# Redesigning a minibinder for ribosomal protein uS10

The target is small ribosomal subunit protein uS10 from Neorickettsia.

Target sequence: MKKIRIKLKSFDSGILHRSTKEIVMAAKRNGALVSGPIPLPTRVSRYTVNKSPHVDKKSREQFQLAVHKCLLELSSFNAHLLSTFTNFQLPAGVDISVEVRDE

Starting binder sequence: MSVEELGRERGRRAAEESAGMADLFREQIDRHPDFEAYYEIVRDEADADWLEEIRRLVPDPEERRELMRVRWETLVEEMRAAQ

Structure prediction before any mutation:
């Protein structure tokens, strides 16, 4: 039996959640069984920015960026669904990863 | 801070971050993984930096598993209670 694992990530949690809902609705409309959404831990990226063109340890600032992620698994799907997700158009700022797993 | 308190704190934080999907989460309630399946997914799919941070915070594997269990249970409870 095969399952499709879909991982979504975005810097914008609102766009992430709406895109996730759209994918779930599309999968259900095509007769697939949907597991999730499973929120995955947020990736926090930290970086330091100097306020001057010259390095000055006393004037450094630290900024954080959060990458929000979630995961879906689909089962009981057909070939139409798989091709749909390979061509699925998402809003800018959402990254989608689709993996077919044997289980 | 105990492993249980840390787990609850991190679970609440995760639920706040995921509040926008609470309605969808509840609609899919019968399709959620149990903790064992969830933990396997996290170990496979979470970022390596995040996993390393958790290992540093809670080096003992059994305590780390308990942290993740409490975190997941808290996340689920909060998402179910959200409007």

All structures and binding effects described here are predicted, not measured.

## 1. Val42Tyr + Trp50Val

Binder Val42, in helix 3, grazes target Pro41, while binder Trp50, in helix 4, rests against it. The variant ranks better than the start, and both changes are kept. Tyr42 now packs against the proline, as does binder Arg71. Val50 touches target Pro41 and Arg43, and binder Asp49 forms a salt bridge with that arginine. Moving the aromatic bulk may improve the fit, though neither change is tested alone.

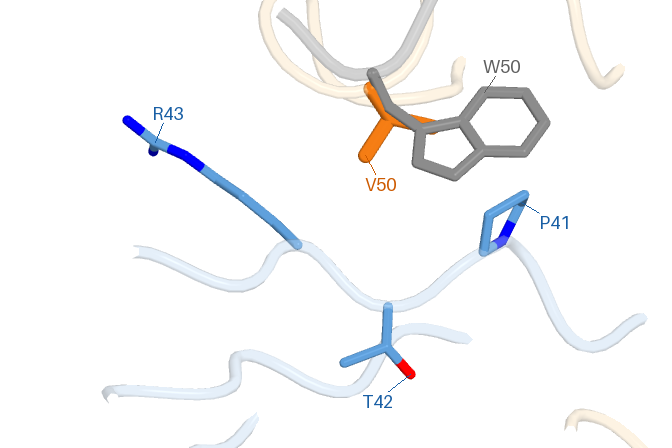
Trp50Val beside target Pro41, Thr42 and Arg43, with the old side chain gray, the new orange and the target blue. These views use one predicted model apiece and draw its polar contacts as dashes; the text counts only contacts that most of the models share.

## 2. His32Phe + Arg71Tyr

Binder loop residue His32 lies against target Gly36 and Pro37, hydrogen-bonding to the latter's backbone. Arg71, in binder helix 5, touches target Pro41. This pair ranks worse than the best design so far. Phe32 keeps the packing without the hydrogen bond, and Tyr71 scarcely reaches its proline. Either ring may fit poorly.

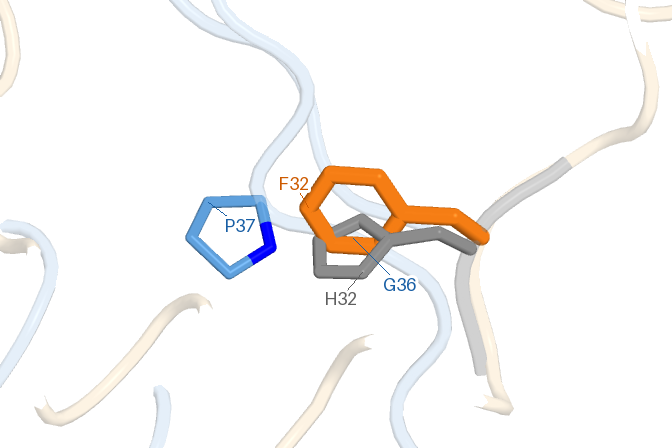
His32Phe beside target Gly36 and Pro37.

## 3. Gln28Ser + Ala46Arg

From binder helix 2, Gln28 hydrogen-bonds to target Lys28 and the Val34 backbone. Binder loop residue Ala46 brushes target Pro41 and Lys69. By the model, the variant is far less likely to bind. Ser28 bonds only to the target Gly36 backbone, and Arg46 finds no steady partner. Serine is probably too short to replace glutamine's network.

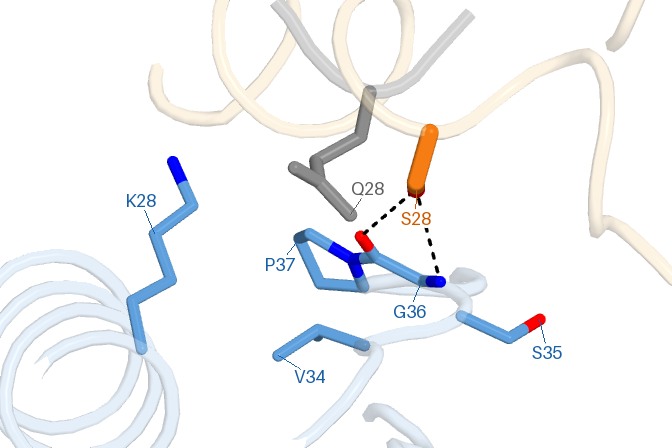
Gln28Ser with target Lys28, Val34, Gly36 and Pro37.

## 4. Met21Asp + Leu24Phe

Binder loop residue Met21 covers target His17, Pro37 and Cys70. Leu24, in binder helix 2, meets target Thr20, Lys21, Val24 and Pro37. The result ranks far worse. Asp21 makes new hydrogen bonds and Phe24 reaches target Cys70, but the binder shifts and its Gln28 loses hydrogen bonds. The new polar contacts apparently cannot replace the original hydrophobic fit.

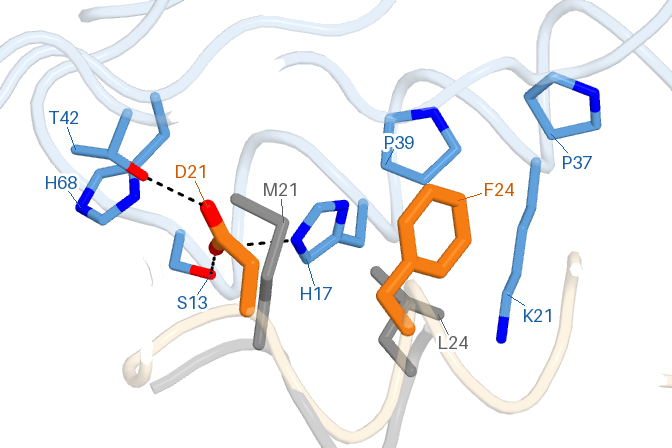
Met21Asp + Leu24Phe near target His17, Lys21, Pro37 and His68, with the old binder overlaid on the new pose.

## 5. Ile41Phe + Arg71Ile

Ile41, in binder helix 3, contacts target Leu71, and binder Arg71 contacts target Pro41. Replacing both ranks far worse. Phe41 spreads onto target Lys7, Leu40, Lys69 and Cys70, while Ile71 hardly touches the proline. Binder Glu45 loses its packing against target Leu71, suggesting that the larger ring crowds its neighbors.

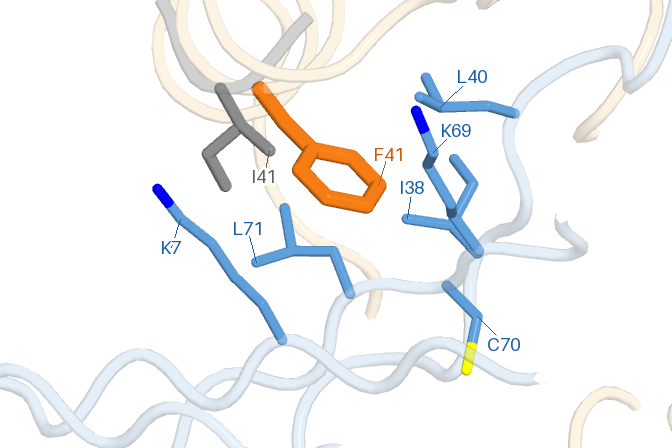
Ile41Phe near target Lys7, Leu40 and Leu71, with the old binder overlaid on the new pose.

## 6. His32Phe + Arg71Trp

Binder His32 sits against target Gly36 and Pro37, and binder Arg71 against target Pro41. The model finds this variant less likely to bind. Trp71 preserves the proline contact and Phe32 adds target Ile38, but binder Met21 and Leu24 lose packing, as in variant 2. The shared phenylalanine may be disturbing that patch.

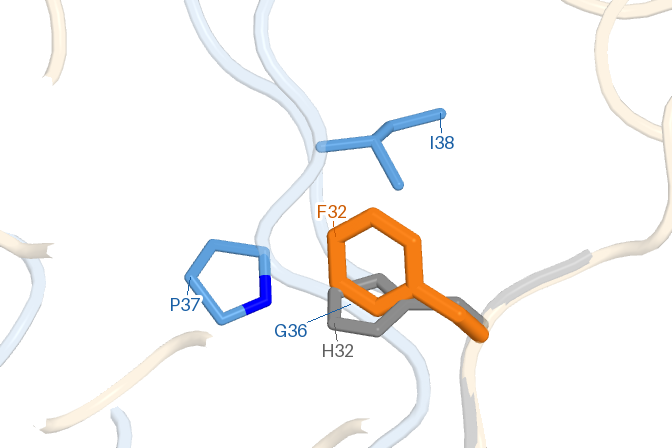
His32Phe with target Gly36, Pro37 and Ile38.

## 7. His32Phe + Trp72Asn

Binder His32 bonds to the target Pro37 backbone, while Trp72, in binder helix 5, leans on target Ile38. This combination ranks far worse. Phe32 now only skims the target, and Asn72 has no lasting contact. Losing a large hydrophobic side chain plausibly adds to any cost of the phenylalanine.

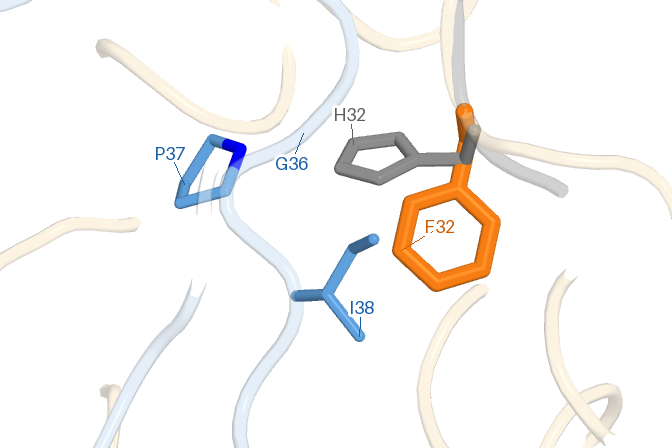
His32Phe near target Gly36, Pro37 and Ile38.

## 8. Glu27Val + His32Thr

Glu27, in binder helix 2, lightly touches target Met25, and binder His32 contacts target Gly36 and Pro37. The variant ranks better and becomes the best design so far, carrying both changes forward.

Val27 only grazes target Lys28 and Thr32 makes no steady contact, so the histidine's hydrogen bond is dispensable. The gains lie elsewhere: binder Asp23 forms a salt bridge with target Lys21, and binder Met21 and Phe25 reach target Pro39 and Pro37, respectively. The pair may let helix 2 settle more favorably.

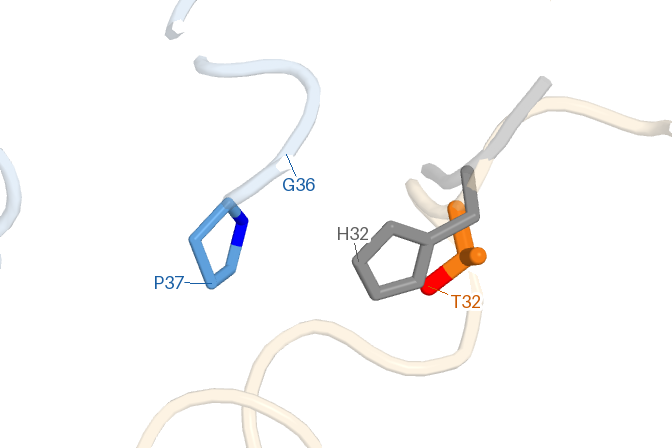
His32Thr beside target Gly36 and Pro37.

## 9. Gln28Met + Val50Phe

Binder Gln28 now hydrogen-bonds to target Lys28 and the backbones of Val34 and Gly36. Binder Val50 touches target Pro41 and Arg43. Against the new best design, the variant ranks far worse. Met28 retains only target Val24, and Phe50 only target Pro41. Methionine lacks the amide that made those bonds, and a ring may be too bulky at position 50.

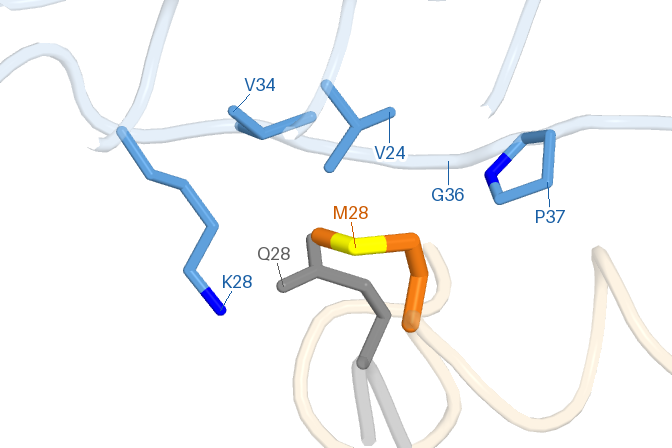
Gln28Met with target Val24, Lys28, Val34 and Gly36.

## 10. Gln28Met + Tyr38Leu

Binder Gln28 bridges target Lys28 and the nearby backbone, while Tyr38, in binder helix 3, rests on target Ile38. Binding is predicted to be less likely. Leu38 keeps its partner, and Met28 packs against target Val24, Val34 and Pro37 without hydrogen bonds. Packing alone seems a poor substitute for an amide that both donates and accepts them.

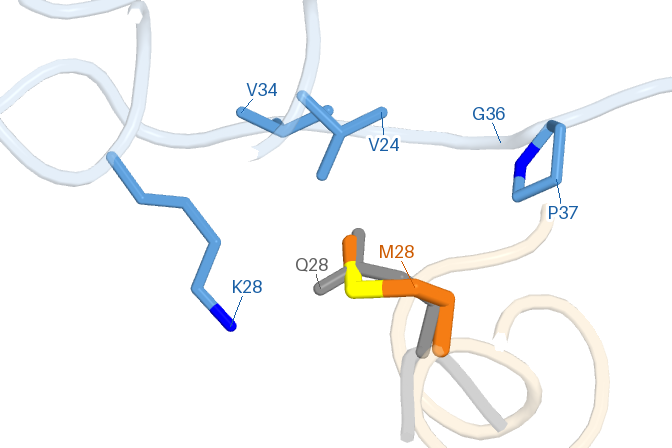
Gln28Met near target Val24, Val34 and Pro37.

## 11. Leu24Tyr + Asp47Gln

Binder Leu24 nestles among target Thr20, Lys21, Val24 and Pro37. Binder loop residue Asp47 touches target Arg43 and forms a salt bridge with target Lys69. The variant ranks far worse. The binder shifts, Tyr24 keeps only target Lys21, and Gln47 disengages. Excess bulk and lost charge could both contribute.

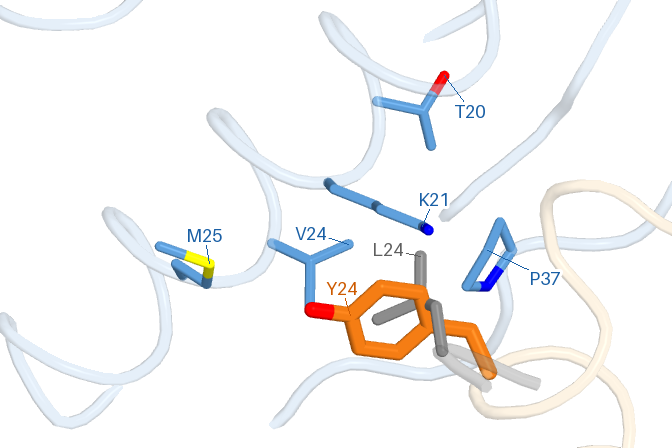
Leu24Tyr with target Thr20, Lys21, Val24 and Pro37.

## 12. Phe25Asp + Leu75His

Binder Phe25, in helix 2, and Leu75, in helix 5, cover target Pro37 and Pro39, respectively. By the model, binding becomes far less likely. The binder cannot be placed with confidence, so its new contacts are unknown. Polar side chains probably suit these nonpolar rings poorly, and might also destabilize the binder's fold.

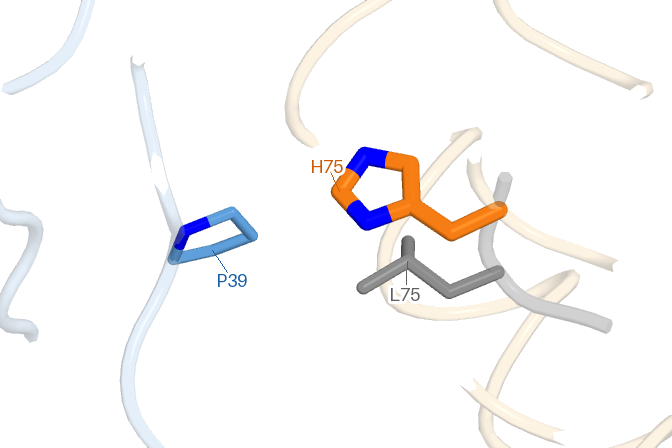
Leu75His beside target Pro39.

## 13. Glu17Thr + Arg71Trp

Glu17, in binder helix 1, hydrogen-bonds to target Thr42 and, through its own backbone, to target His17. Binder Arg71 meets target Pro41. This pairing ranks far worse. Trp71 holds the proline contact, but Thr17 loses both bonds. Threonine may lack the reach, although the tryptophan could share the blame.

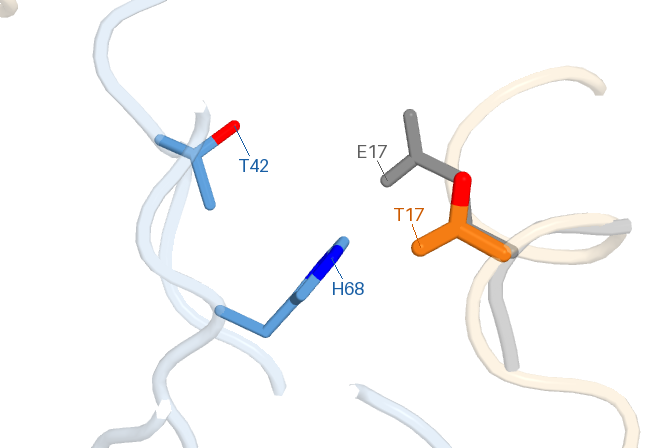
Glu17Thr near target Thr42 and His68.

## 14. Glu45Lys + Asp47Tyr

Glu45, in binder helix 3, forms salt bridges with target Arg5 and Lys7, despite lying near target Glu99. Binder Asp47 pairs with target Lys69. The variant ranks far worse. Lys45 has no stable contact, and Tyr47 trades its salt bridge for packing against target Leu40 and Pro41. Matching this mostly positive surface appears to matter more than relieving one repulsion.

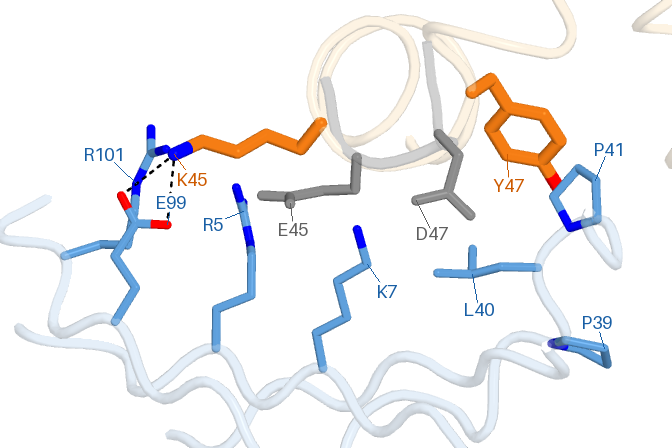
Glu45Lys + Asp47Tyr with target Arg5, Lys7, Leu40, Pro41 and Glu99.

## 15. Arg31Pro + Ile41Met

Binder loop residue Arg31 hydrogen-bonds to target Val34, Ser35 and Gly36, and binder Ile41 touches target Leu71. The model rates this variant far less likely to bind. Met41 gains neighbors, but Pro31 keeps only the bond to target Gly36, and binder Gln28 loses hydrogen bonds too. Proline, rigid and unable to donate a hydrogen bond, may disrupt this network.

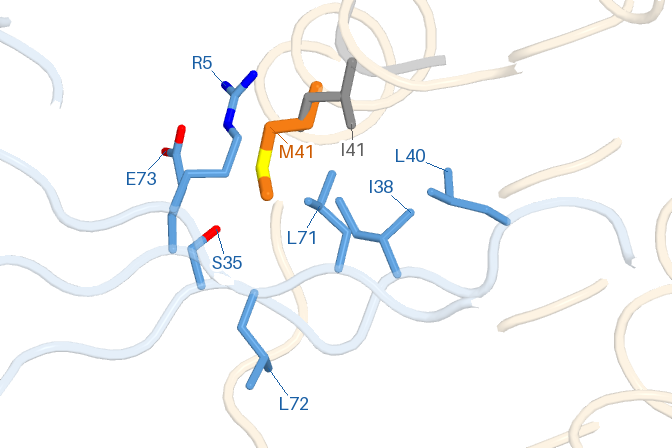
Ile41Met among target Ile38, Leu71, Leu72 and Glu73.

## 16. Gly20His + Met21Ser

In the loop after binder helix 1, Gly20 brushes target His17, while binder Met21 spans target His17, Pro37, Pro39 and Cys70. The result ranks far worse. His20 engages target Ser13 and His17, but Ser21 makes almost no contact, and the binder shifts, breaking its Gln28 hydrogen bonds. As variant 4 also suggests, methionine may anchor the binder.

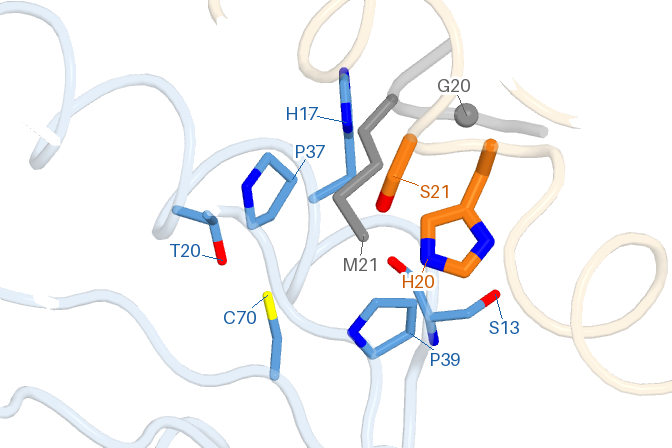
Gly20His + Met21Ser with target Ser13, His17, Pro37, Pro39 and Cys70.

## 17. Leu24Trp + Asp44Tyr

Binder Leu24 fits between a target helix and target Pro37. Asp44, in binder helix 3, forms salt bridges with target Arg5 and Arg101. The variant ranks far worse. No reliable binding arrangement emerges, so contacts cannot explain the result. Tryptophan may be too large, and tyrosine lacks aspartate's charge.

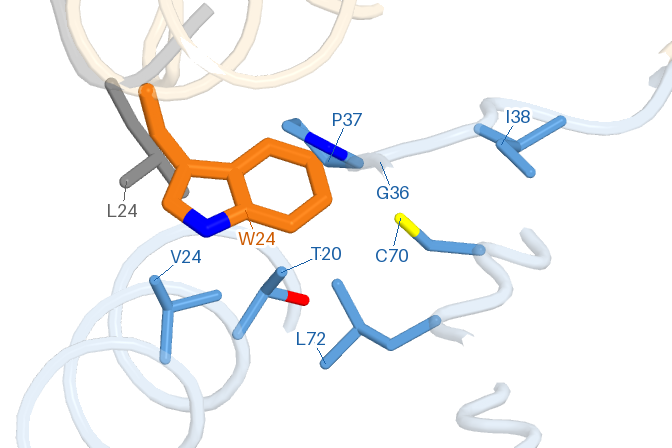
Leu24Trp near target Thr20, Val24 and Pro37, with the variant overlaid on the earlier design's pose.

## What this target wants from a binder

The best design overall is variant 8, carrying Glu27Val + His32Thr + Val42Tyr + Trp50Val. It ranks far better than the start, and its interface is predicted with confidence.

Final binder sequence: MSVEELGRERGRRAAEESAGMADLFRVQIDRTPDFEAYYEIYRDEADADVLEEIRRLVPDPEERRELMRVRWETLVEEMRAAQ

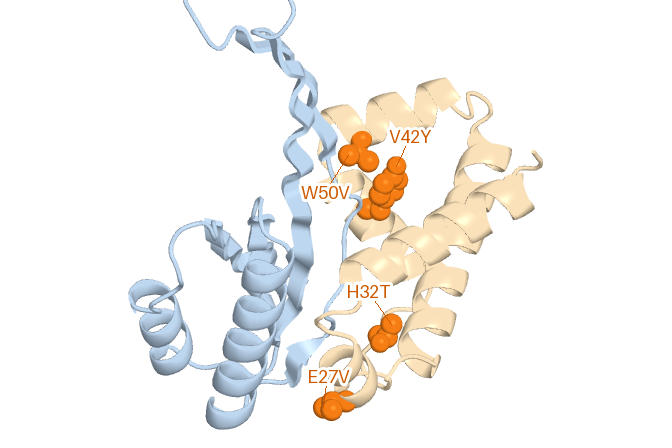
The final complex, with the target pale blue, the binder pale orange and side chains that differ from the start as orange spheres.

Because changes come in pairs, preferences at single positions are inferences. The predictions favor hydrophobic cover along target Pro37 to Pro41, supplied by binder Met21, Leu24, Phe25, Tyr38, Trp72 and Leu75, with an aromatic residue at 42 and a small one at 50. They also favor hydrogen bonds from binder Glu17, Gln28 and Arg31, and acidic residues at binder positions 23, 44, 45 and 47 facing the target's lysines and arginines. Binder Val27 and Thr32 together appear to help indirectly.

On the binder, the predictions argue against aromatic rings at 24 and 41, phenylalanine at 32, proline at 31, replacing Arg71, putting polar residues in the hydrophobic patch and removing the salt-bridging acids. They favor preserving the fit of the whole interface over adding contacts at one position.